The target is the alkyl hydroperoxide reductase/thiol specific antioxidant/Mal allergen protein of Actinobacillus delphinicola.

Target sequence: MVIGQDAPPVAVYDINGNQLTLDAFKGHPFLINFWSQNCGMCIVELRKFAAFHDKYPQPLRILAVNIDGQSDKLKKFLAKENYPFSVGIDQIKITAGRYNLVGTPTTYYADKNGKIQAKFESIIPDEELEKLFKG

Starting nanobody, numbered sequentially along the chain: EVQLVESGGGLVQPGGSLRLSCVGSGRTLGNYLIGWYRQAPGQEPEFLARIFNDGGAKYADSVKGRFTISRDLAKSTVYLQMDYLKPEDTAVYYCNALNLVLQTSAWGQGTQVTVSS

Co-folded model of the target and the binder:
């Protein structure tokens, strides 16, 4: 993944079966996060994203891509967590493959033109995340 | 695009109750996450509550136990029931709608709540 390249297209559906695409994010900076329900650090980070999201009236847009696949366990987990940002399910790992995903959590920051400007291979520090939300 | 109008604000004594309404038009609210925020003069907006597509709700700690969010999808309306009101609840209250599939959002114009004896 090269800084300044176009964010690779996503091939994900939300828990209700709606297709999610990066076209919906056009014109706005956003985060693409890769996570697993079996990754404790991922869950800590998603809860932090939710707290930051609610702190800002015009929050940074986030697409959280689950790599485990749809299941009753995942449905119950998401219903309990109630995240205020998009969660997409990478059922057959096409999106993870396009991003050359090697571990979780991994998060990319894309600018309003859909260009990748940063990659984080661990939990994003609070100070850095605040800068991204402030723009 | 959804349009939102808040109503139900007013003057109330400490310990009193109000029910705010957020009426949507242009699109059905069933595909939106609807939240309530408030802002007092000179302060940053504060998140209060959100109702999710499945009817689940989340509350800020500052209002948990006193405020209840609910919805009537047939009337395209989301409610914020506010009980045990305090002077520090004085603010303009706004509703917000998010469509996470389309990445669109809308804000209402706000309704004033004043808690004073």

All structures and outcomes here come from comparing computer predictions of the complex, and none is measured.

## Design 1: Leu33Trp + Phe52Thr + Val101Ile + Gln103Trp

In the starting binder, our first working design, Leu33 and Phe52 rest on target Pro84, with Phe52 also touching Asn82. Val101 meets target Asn18 and Leu20, while Gln103 lies against target Ala24, Phe25 and Arg61 and hydrogen-bonds to Arg61 and Ser86.

Following these mutations, the target is predicted to be bound far worse. No reliable pose emerges. The tryptophans may be too bulky, but no single mutation can be blamed.

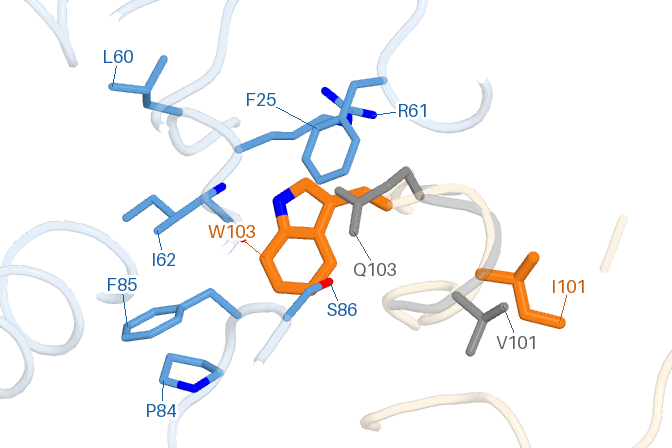
Gln103Trp and Val101Ile are overlaid on the earlier pose, with old side chains gray, new ones orange, and target residues including Phe25, Arg61 and Ser86 blue. Dashes in these pictures mark polar contacts in a single prediction; only those that persist from model to model count as bonds in the text.

## Design 2: Arg50His + Phe52Leu + Leu98Phe + Leu100Phe

Binder Arg50 forms a salt bridge with target Asp54 and, like Phe52, touches target Pro84. Leu98 grazes target His53 and Pro84. Leu100 covers target Pro84 and Phe85, and its backbone hydrogen-bonds to Ser86.

If you make these mutations, predicted binding drops sharply. The binder cannot be placed with confidence, perhaps because of a lost salt bridge or crowding by the new rings.

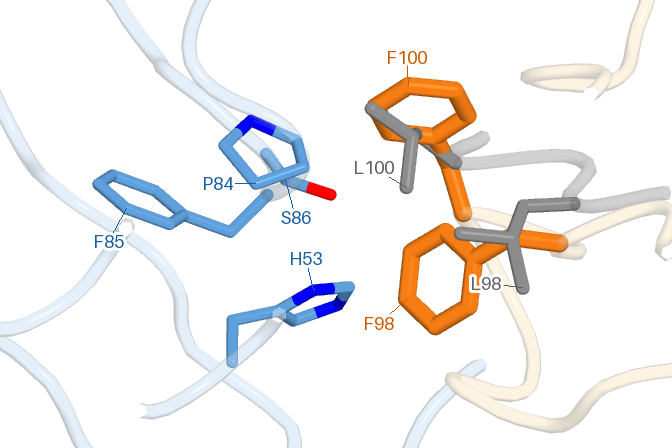
Leu100Phe and Leu98Phe are overlaid on the earlier pose beside target His53, Pro84, Phe85 and Ser86.

## Design 3: Leu33Ala + Leu98Thr

Both binder leucines lie near target Pro84, Leu33 in firm contact and Leu98 at the margin.

Carrying these mutations, the binder forms a far weaker predicted interaction than the working design. Its position is uncertain, but shrinking both side chains may remove too much nonpolar surface around the proline.

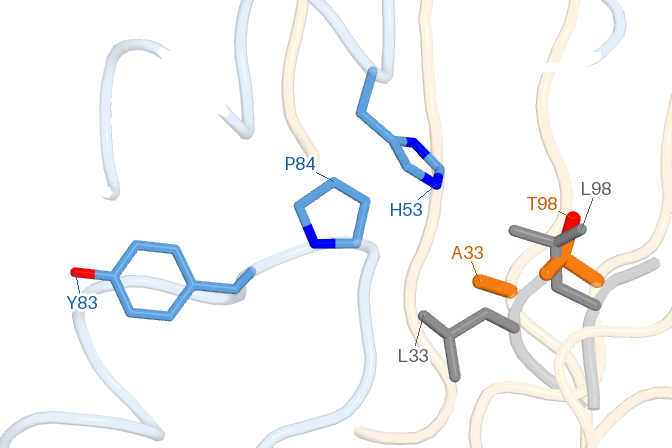
Leu33Ala and Leu98Thr are shown with target His53, Tyr83 and Pro84.

## Design 4: Phe52Ile

The ring of Phe52, in the binder's CDR2 loop, spans target Asn82 and Pro84.

Following Phe52Ile, the target is predicted to be bound better, and this becomes the working design. Ile52 retains only the Asn82 contact, but new hydrogen bonds join binder Arg50 and Gly56 to target Asn82, and binder Gln103 to target Arg61, where it loses packing. Removing the ring may let CDR2 settle closer.

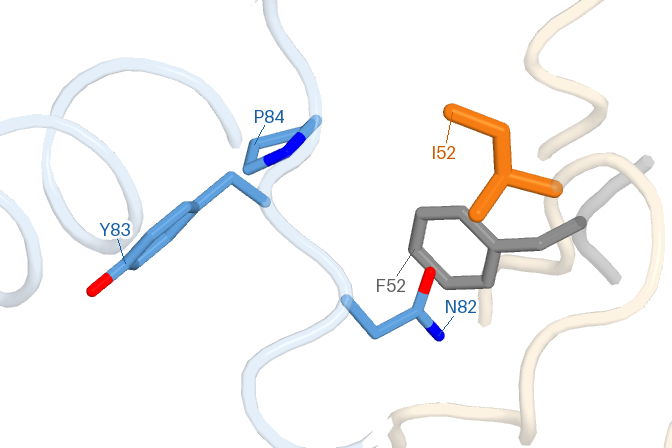
Phe52Ile is shown with target Asn82, Tyr83 and Pro84.

## Design 5: Asn53Val + Asp54Leu + Gly56Ser + Ala57Thr

In CDR2, Asn53 skims target Asn16, and the binder's own Asp54 has no consistent partner. The Gly56 backbone hydrogen-bonds to target Asn82, which Ala57 just brushes.

If you make these mutations, predicted binding goes up, and all are carried forward. Leu54 now nestles against target Ile15, Lys75, Leu78 and Ala79. Ser56 hydrogen-bonds to target Asn82 and the Ala79 backbone. Binder Arg50 adds a bond to Asn82, although binder Tyr37 leaves target Pro57. Covering a largely nonpolar patch and adding a hydroxyl probably both help, but neither effect is isolated.

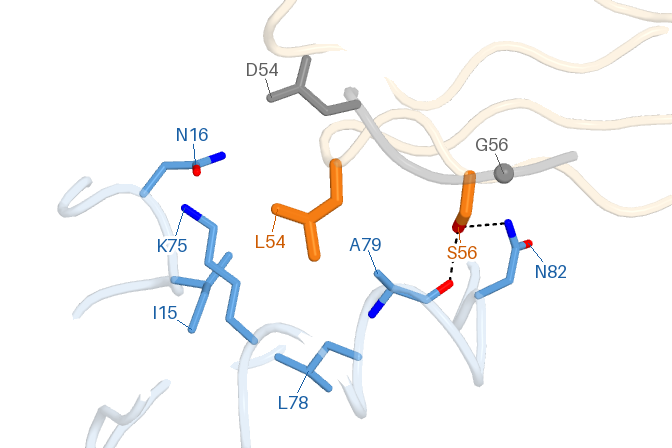
Asp54Leu and Gly56Ser appear with target Ile15, Lys75, Leu78, Ala79 and Asn82.

## Design 6: Arg50His + Ile52His + Thr57His + Leu100Met

Binder Arg50 links target Asp54, Asn82 and Pro84. Ile52 and, faintly, Thr57 touch target Asn82, while Leu100 meets target Phe85 and Ser86.

With these mutations, the modelled interaction is far weaker than that of the working design. There is no dependable pose to inspect. Histidine, shorter than arginine and mostly uncharged, is probably a poor salt-bridge partner, though the other changes may also hurt.

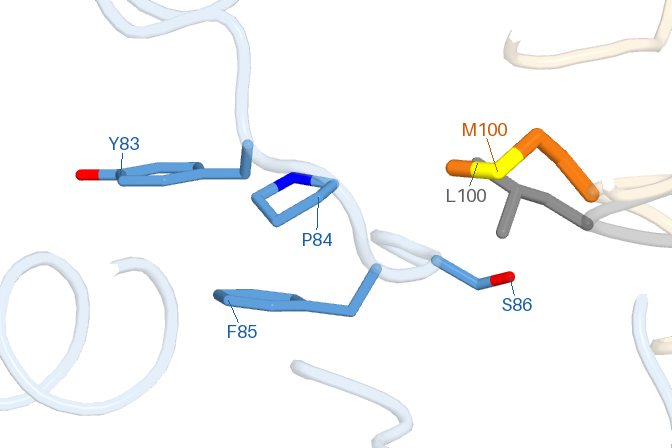
Leu100Met is shown beside target Tyr83, Pro84, Phe85 and Ser86.

## Design 7: Leu33Asn

Leu33, in the binder's CDR1, leans on target Pro84.

Following Leu33Asn, the target is predicted to be bound about as well as by the working design, which stays unchanged. Asn33 only grazes target Tyr83 and Pro84, while binder Lys58 gains contact with target Asn82. Either the leucine contributes little or the new contact compensates.

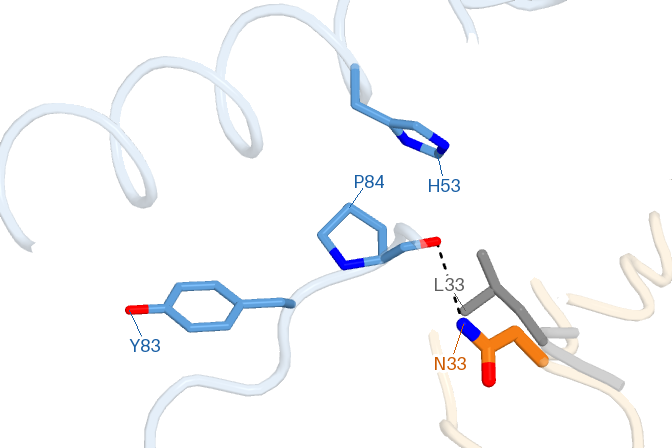
Leu33Asn appears with target His53, Tyr83 and Pro84.

## Design 8: Ile52Val

Binder Ile52 sits against target Asn82.

If you shorten it to valine, predicted binding goes down. Val52 still touches Asn82, and binder Asn31 even gains a hydrogen bond to target Asn18, so the contacts do not explain the loss. Isoleucine may simply fill the space better.

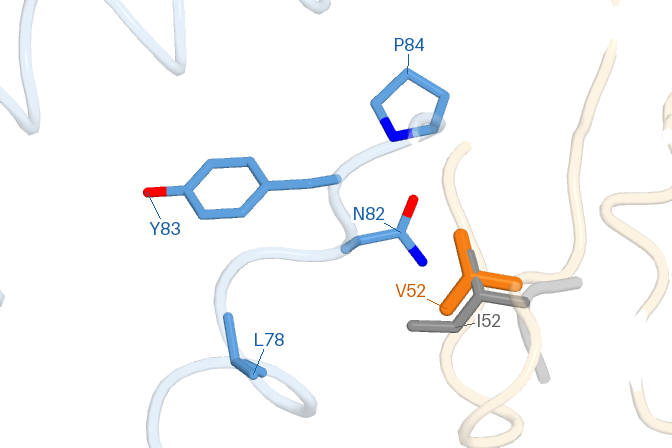
Ile52Val is shown with target Leu78, Asn82, Tyr83 and Pro84.

## Design 9: Leu33Ile

Binder Leu33 offers a nonpolar surface to the ring of target Pro84.

Carrying Leu33Ile, the binder forms a predicted interaction that roughly matches the working design's, and the mutation is not kept. Ile33 preserves the proline contact, as suits a similar side chain. Binder Arg50 and Lys58 gain packing on target Asn82, and Leu100 on target Pro84, without evident benefit.

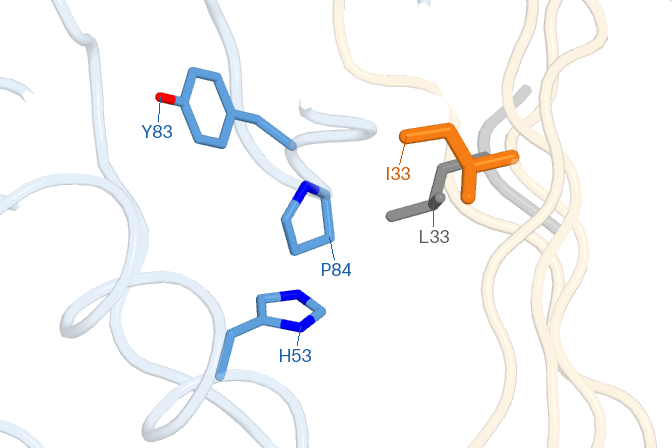
Leu33Ile is drawn beside target His53, Tyr83 and Pro84.

## Design 10: Leu33Ile + Ile52Leu

Binder Leu33 and Ile52 touch target Pro84 and Asn82, respectively.

Following this pair, the target is predicted to be bound far worse. Leu52 still reaches Asn82, but Ile33 has no stable contact, and binder Leu54 loses target Ile15, Leu78 and Ala79. Since Leu33Ile alone is neutral, suspicion falls on Ile52Leu or the combination. Leucine's different branching may shift CDR2 off the nonpolar patch.

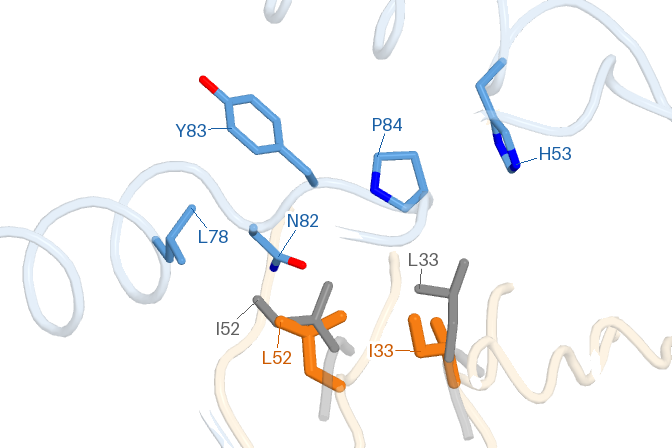
Ile52Leu and Leu33Ile appear with target His53, Leu78, Asn82 and Pro84.

## Design 11: Leu54Asn + Gln103Met

Binder Leu54 covers target Ile15, Lys75, Leu78 and Ala79. Gln103, in CDR3, touches target Ala24 and Phe25 and hydrogen-bonds to Arg61 and Ser86.

If you make both mutations, predicted binding falls. Asn54 holds only target Ala79. Met103 keeps the packing and a backbone bond to target Arg61 but lacks glutamine's side-chain hydrogen bonds. Either loss could account for the result.

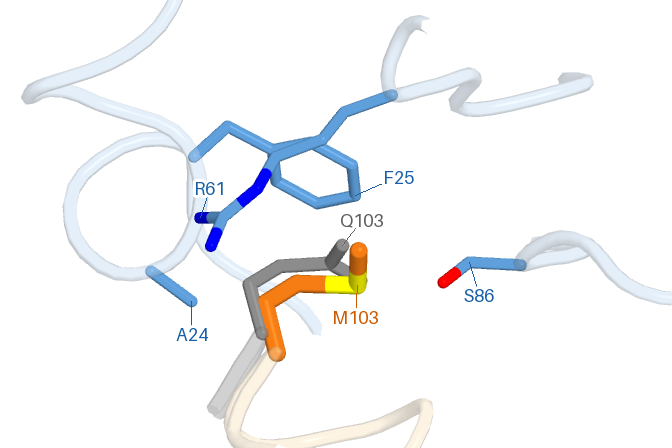
Gln103Met is shown with target Ala24, Phe25, Arg61 and Ser86.

## Design 12: Asn31Ser + Leu102Arg

Binder Asn31, in CDR1, has no regular partner, and Leu102, in CDR3, scarcely reaches target Ala24.

Carrying these mutations, the binder forms a stronger predicted interaction and becomes the working design. The new residues engage the target no more than the old ones, so their own contacts offer no explanation. Elsewhere, Arg50 and Lys58 gain packing on target Asn82, and Leu100 on target Pro84, but the same gains bring no benefit in Design 9. The effect may be indirect and could come from either mutation.

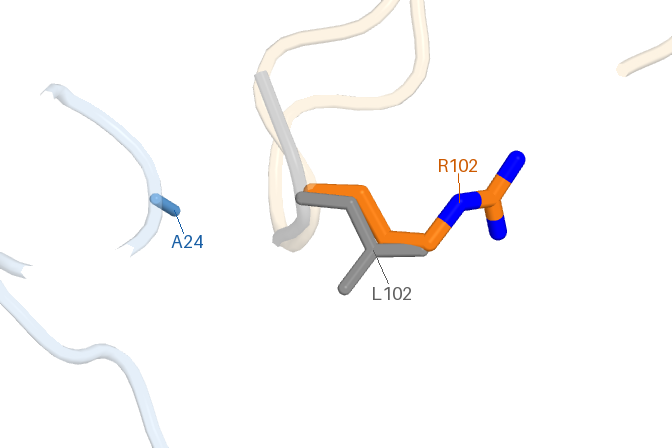
Leu102Arg is drawn near target Ala24.

## Design 13: Arg50Ile + Ile52Arg

Binder Arg50 pairs with target Asp54, hydrogen-bonds to Asn82 and lies on Pro84. Ile52 also touches target Asn82.

Following this swap, the target is predicted to be bound far worse, and no trustworthy pose results. The binder's overall charge is unchanged, which suggests that the placement of these side chains is what matters.

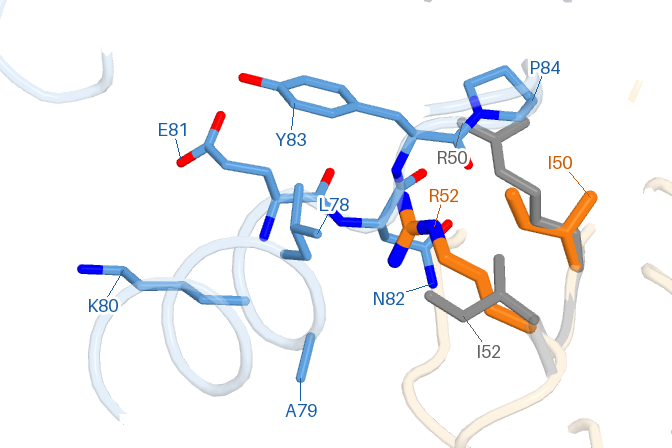
Arg50Ile and Ile52Arg are overlaid on the earlier pose beside target Leu78 through Pro84.

## Design 14: Leu100Asn

Binder Leu100 lies along target Pro84, Phe85 and Ser86, with its backbone bonded to Ser86.

If you make Leu100Asn, predicted binding stays about level, and the working design keeps leucine. Asn100 retains the Phe85 and Ser86 contacts and hydrogen-bonds to the target backbone at Pro84 and Phe85. These polar bonds seem to make up for lost nonpolar packing.

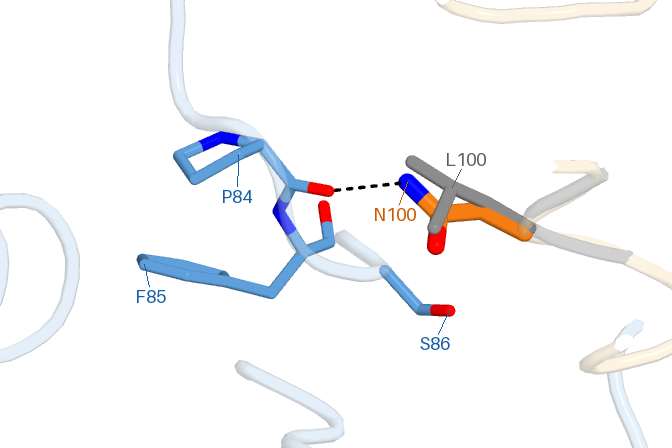
Leu100Asn appears with target Pro84, Phe85 and Ser86.

## Design 15: Val53Leu + Gln103Thr

Binder Val53 brushes target Asn16. Gln103 rests on target Ala24, Phe25 and Arg61 and hydrogen-bonds to Ser86.

With both mutations, the modelled interaction is weaker than the working design's. Leu53 remains peripheral. Thr103 gains hydrogen bonds to target Ala24 and Arg61 but, like methionine earlier, loses the one to Ser86. That bond may matter, although neither design changes position 103 alone.

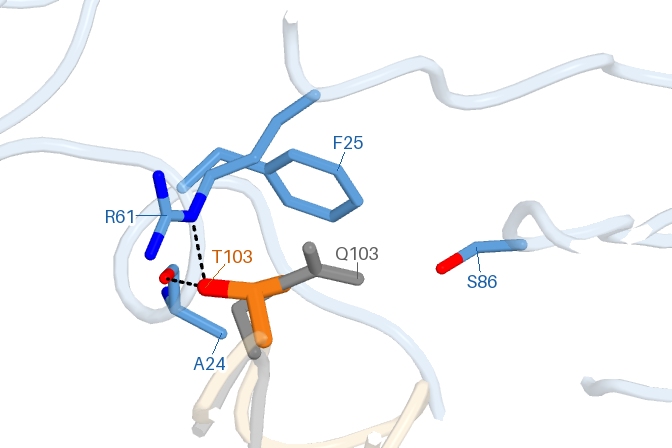
Gln103Thr is shown with target Ala24, Phe25, Arg61 and Ser86.

## Design 16: Leu54Phe + Thr57Val

Binder Leu54 fits between target Ile15 and the helix bearing Lys75, Leu78 and Ala79. Thr57 skims target Asn82.

Following these mutations, the target is predicted to be bound worse. Phe54 touches only target Ala79, binder Ser56 loses its packing there, and Val57 stays marginal. The rigid ring probably fits this patch poorly despite being hydrophobic.

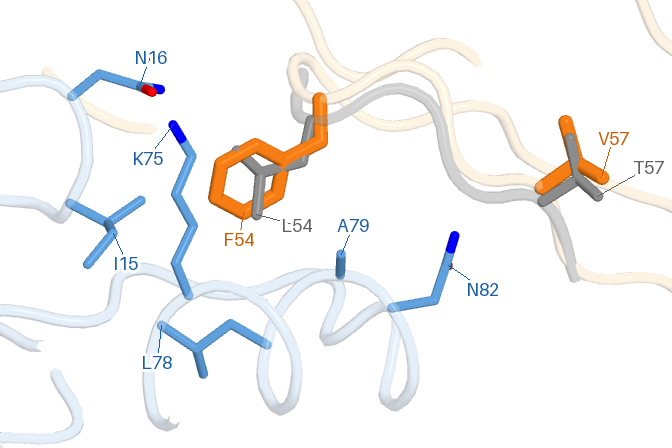
Leu54Phe and Thr57Val appear with target Ile15, Lys75, Leu78, Ala79 and Asn82.

## Design 17: Ile52Phe + Thr57Ile

Binder Ile52 presses on target Asn82, which Thr57 only just reaches.

If you make these mutations, predicted binding declines. Phe52 spreads over target Asn82, Tyr83 and Pro84, and Ile57 stays peripheral, but binder Arg50 loses its hydrogen bonds and packing with Asn82. This mirrors Design 4 and suggests that the ring gains its contacts at the arginine's expense.

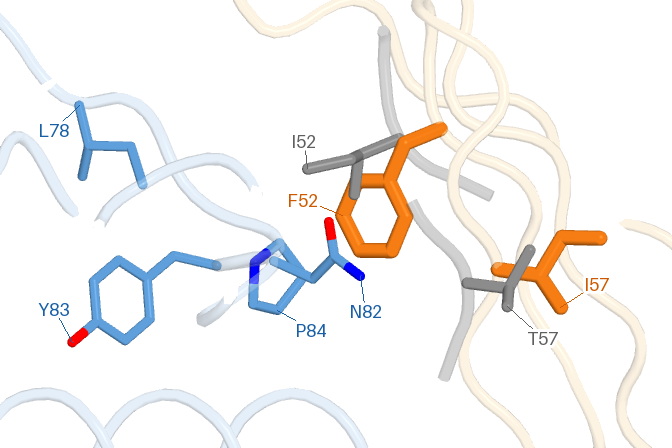
Ile52Phe and Thr57Ile are drawn with target Leu78, Asn82, Tyr83 and Pro84.

## Design 18: Leu54Ser + Val101Gln

Binder Leu54 occupies the patch around target Ile15 and Leu78, while Val101 touches target Asn18 and Leu20.

Carrying these mutations, the binder forms a weaker predicted interaction than the working design. Ser54 merely grazes target Ala79, and Gln101 keeps target Asn18 but loses Leu20. Both polar replacements give up hydrophobic contact, so either may contribute.

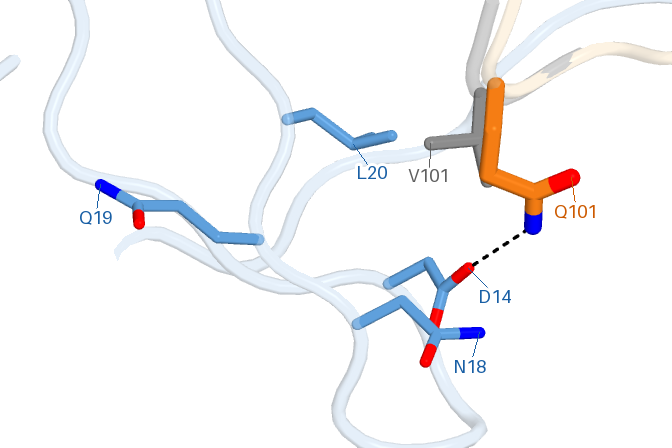
Val101Gln is shown with target Asp14, Asn18, Gln19 and Leu20.

## What this target wants from a binder

The best overall is Design 12, which carries Asn31Ser + Phe52Ile + Asn53Val + Asp54Leu + Gly56Ser + Ala57Thr + Leu102Arg and is predicted to bind far better than the starting nanobody.

Final sequence: EVQLVESGGGLVQPGGSLRLSCVGSGRTLGSYLIGWYRQAPGQEPEFLARIIVLGSTKYADSVKGRFTISRDLAKSTVYLQMDYLKPEDTAVYYCNALNLVRQTSAWGQGTQVTVSS

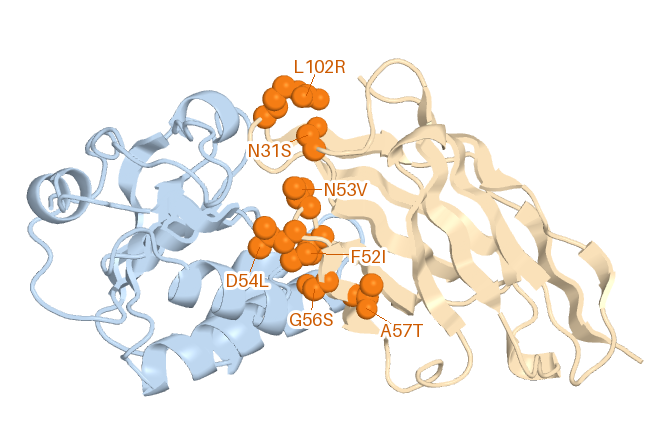
The final complex is shown with the target pale blue, the binder pale orange, and side chains that differ from the start as orange spheres.

The predictions favor a closely fitted CDR2. Arg50 supplies a long, positive side chain for target Asp54 and Asn82, and Ser56 a small hydrogen-bonding one for target Ala79 and Asn82. Isoleucine fares better at binder position 52 than valine or phenylalanine, and probably leucine. Leu54 covers the patch at target Ile15, Lys75, Leu78 and Ala79 more fully than the polar or aromatic alternatives, though these always come with other mutations.

In CDR3, the predictions favor nonpolar Val101 beside target Leu20 and Gln103 reaching target Ser86, again on evidence from combined mutations. Binder position 100 accepts leucine or asparagine, and position 33 accepts leucine, isoleucine or asparagine. Ser31 and Arg102 are favored as a pair despite little direct contact. Framework Pro45 and Phe47 touch target Pro57 and Asp54, but their importance is untested.

The changes to avoid, as far as these predictions go, are replacing Arg50, reshaping positions 52 and 54, shrinking Leu33 and Leu98 together, and introducing several bulky rings at once.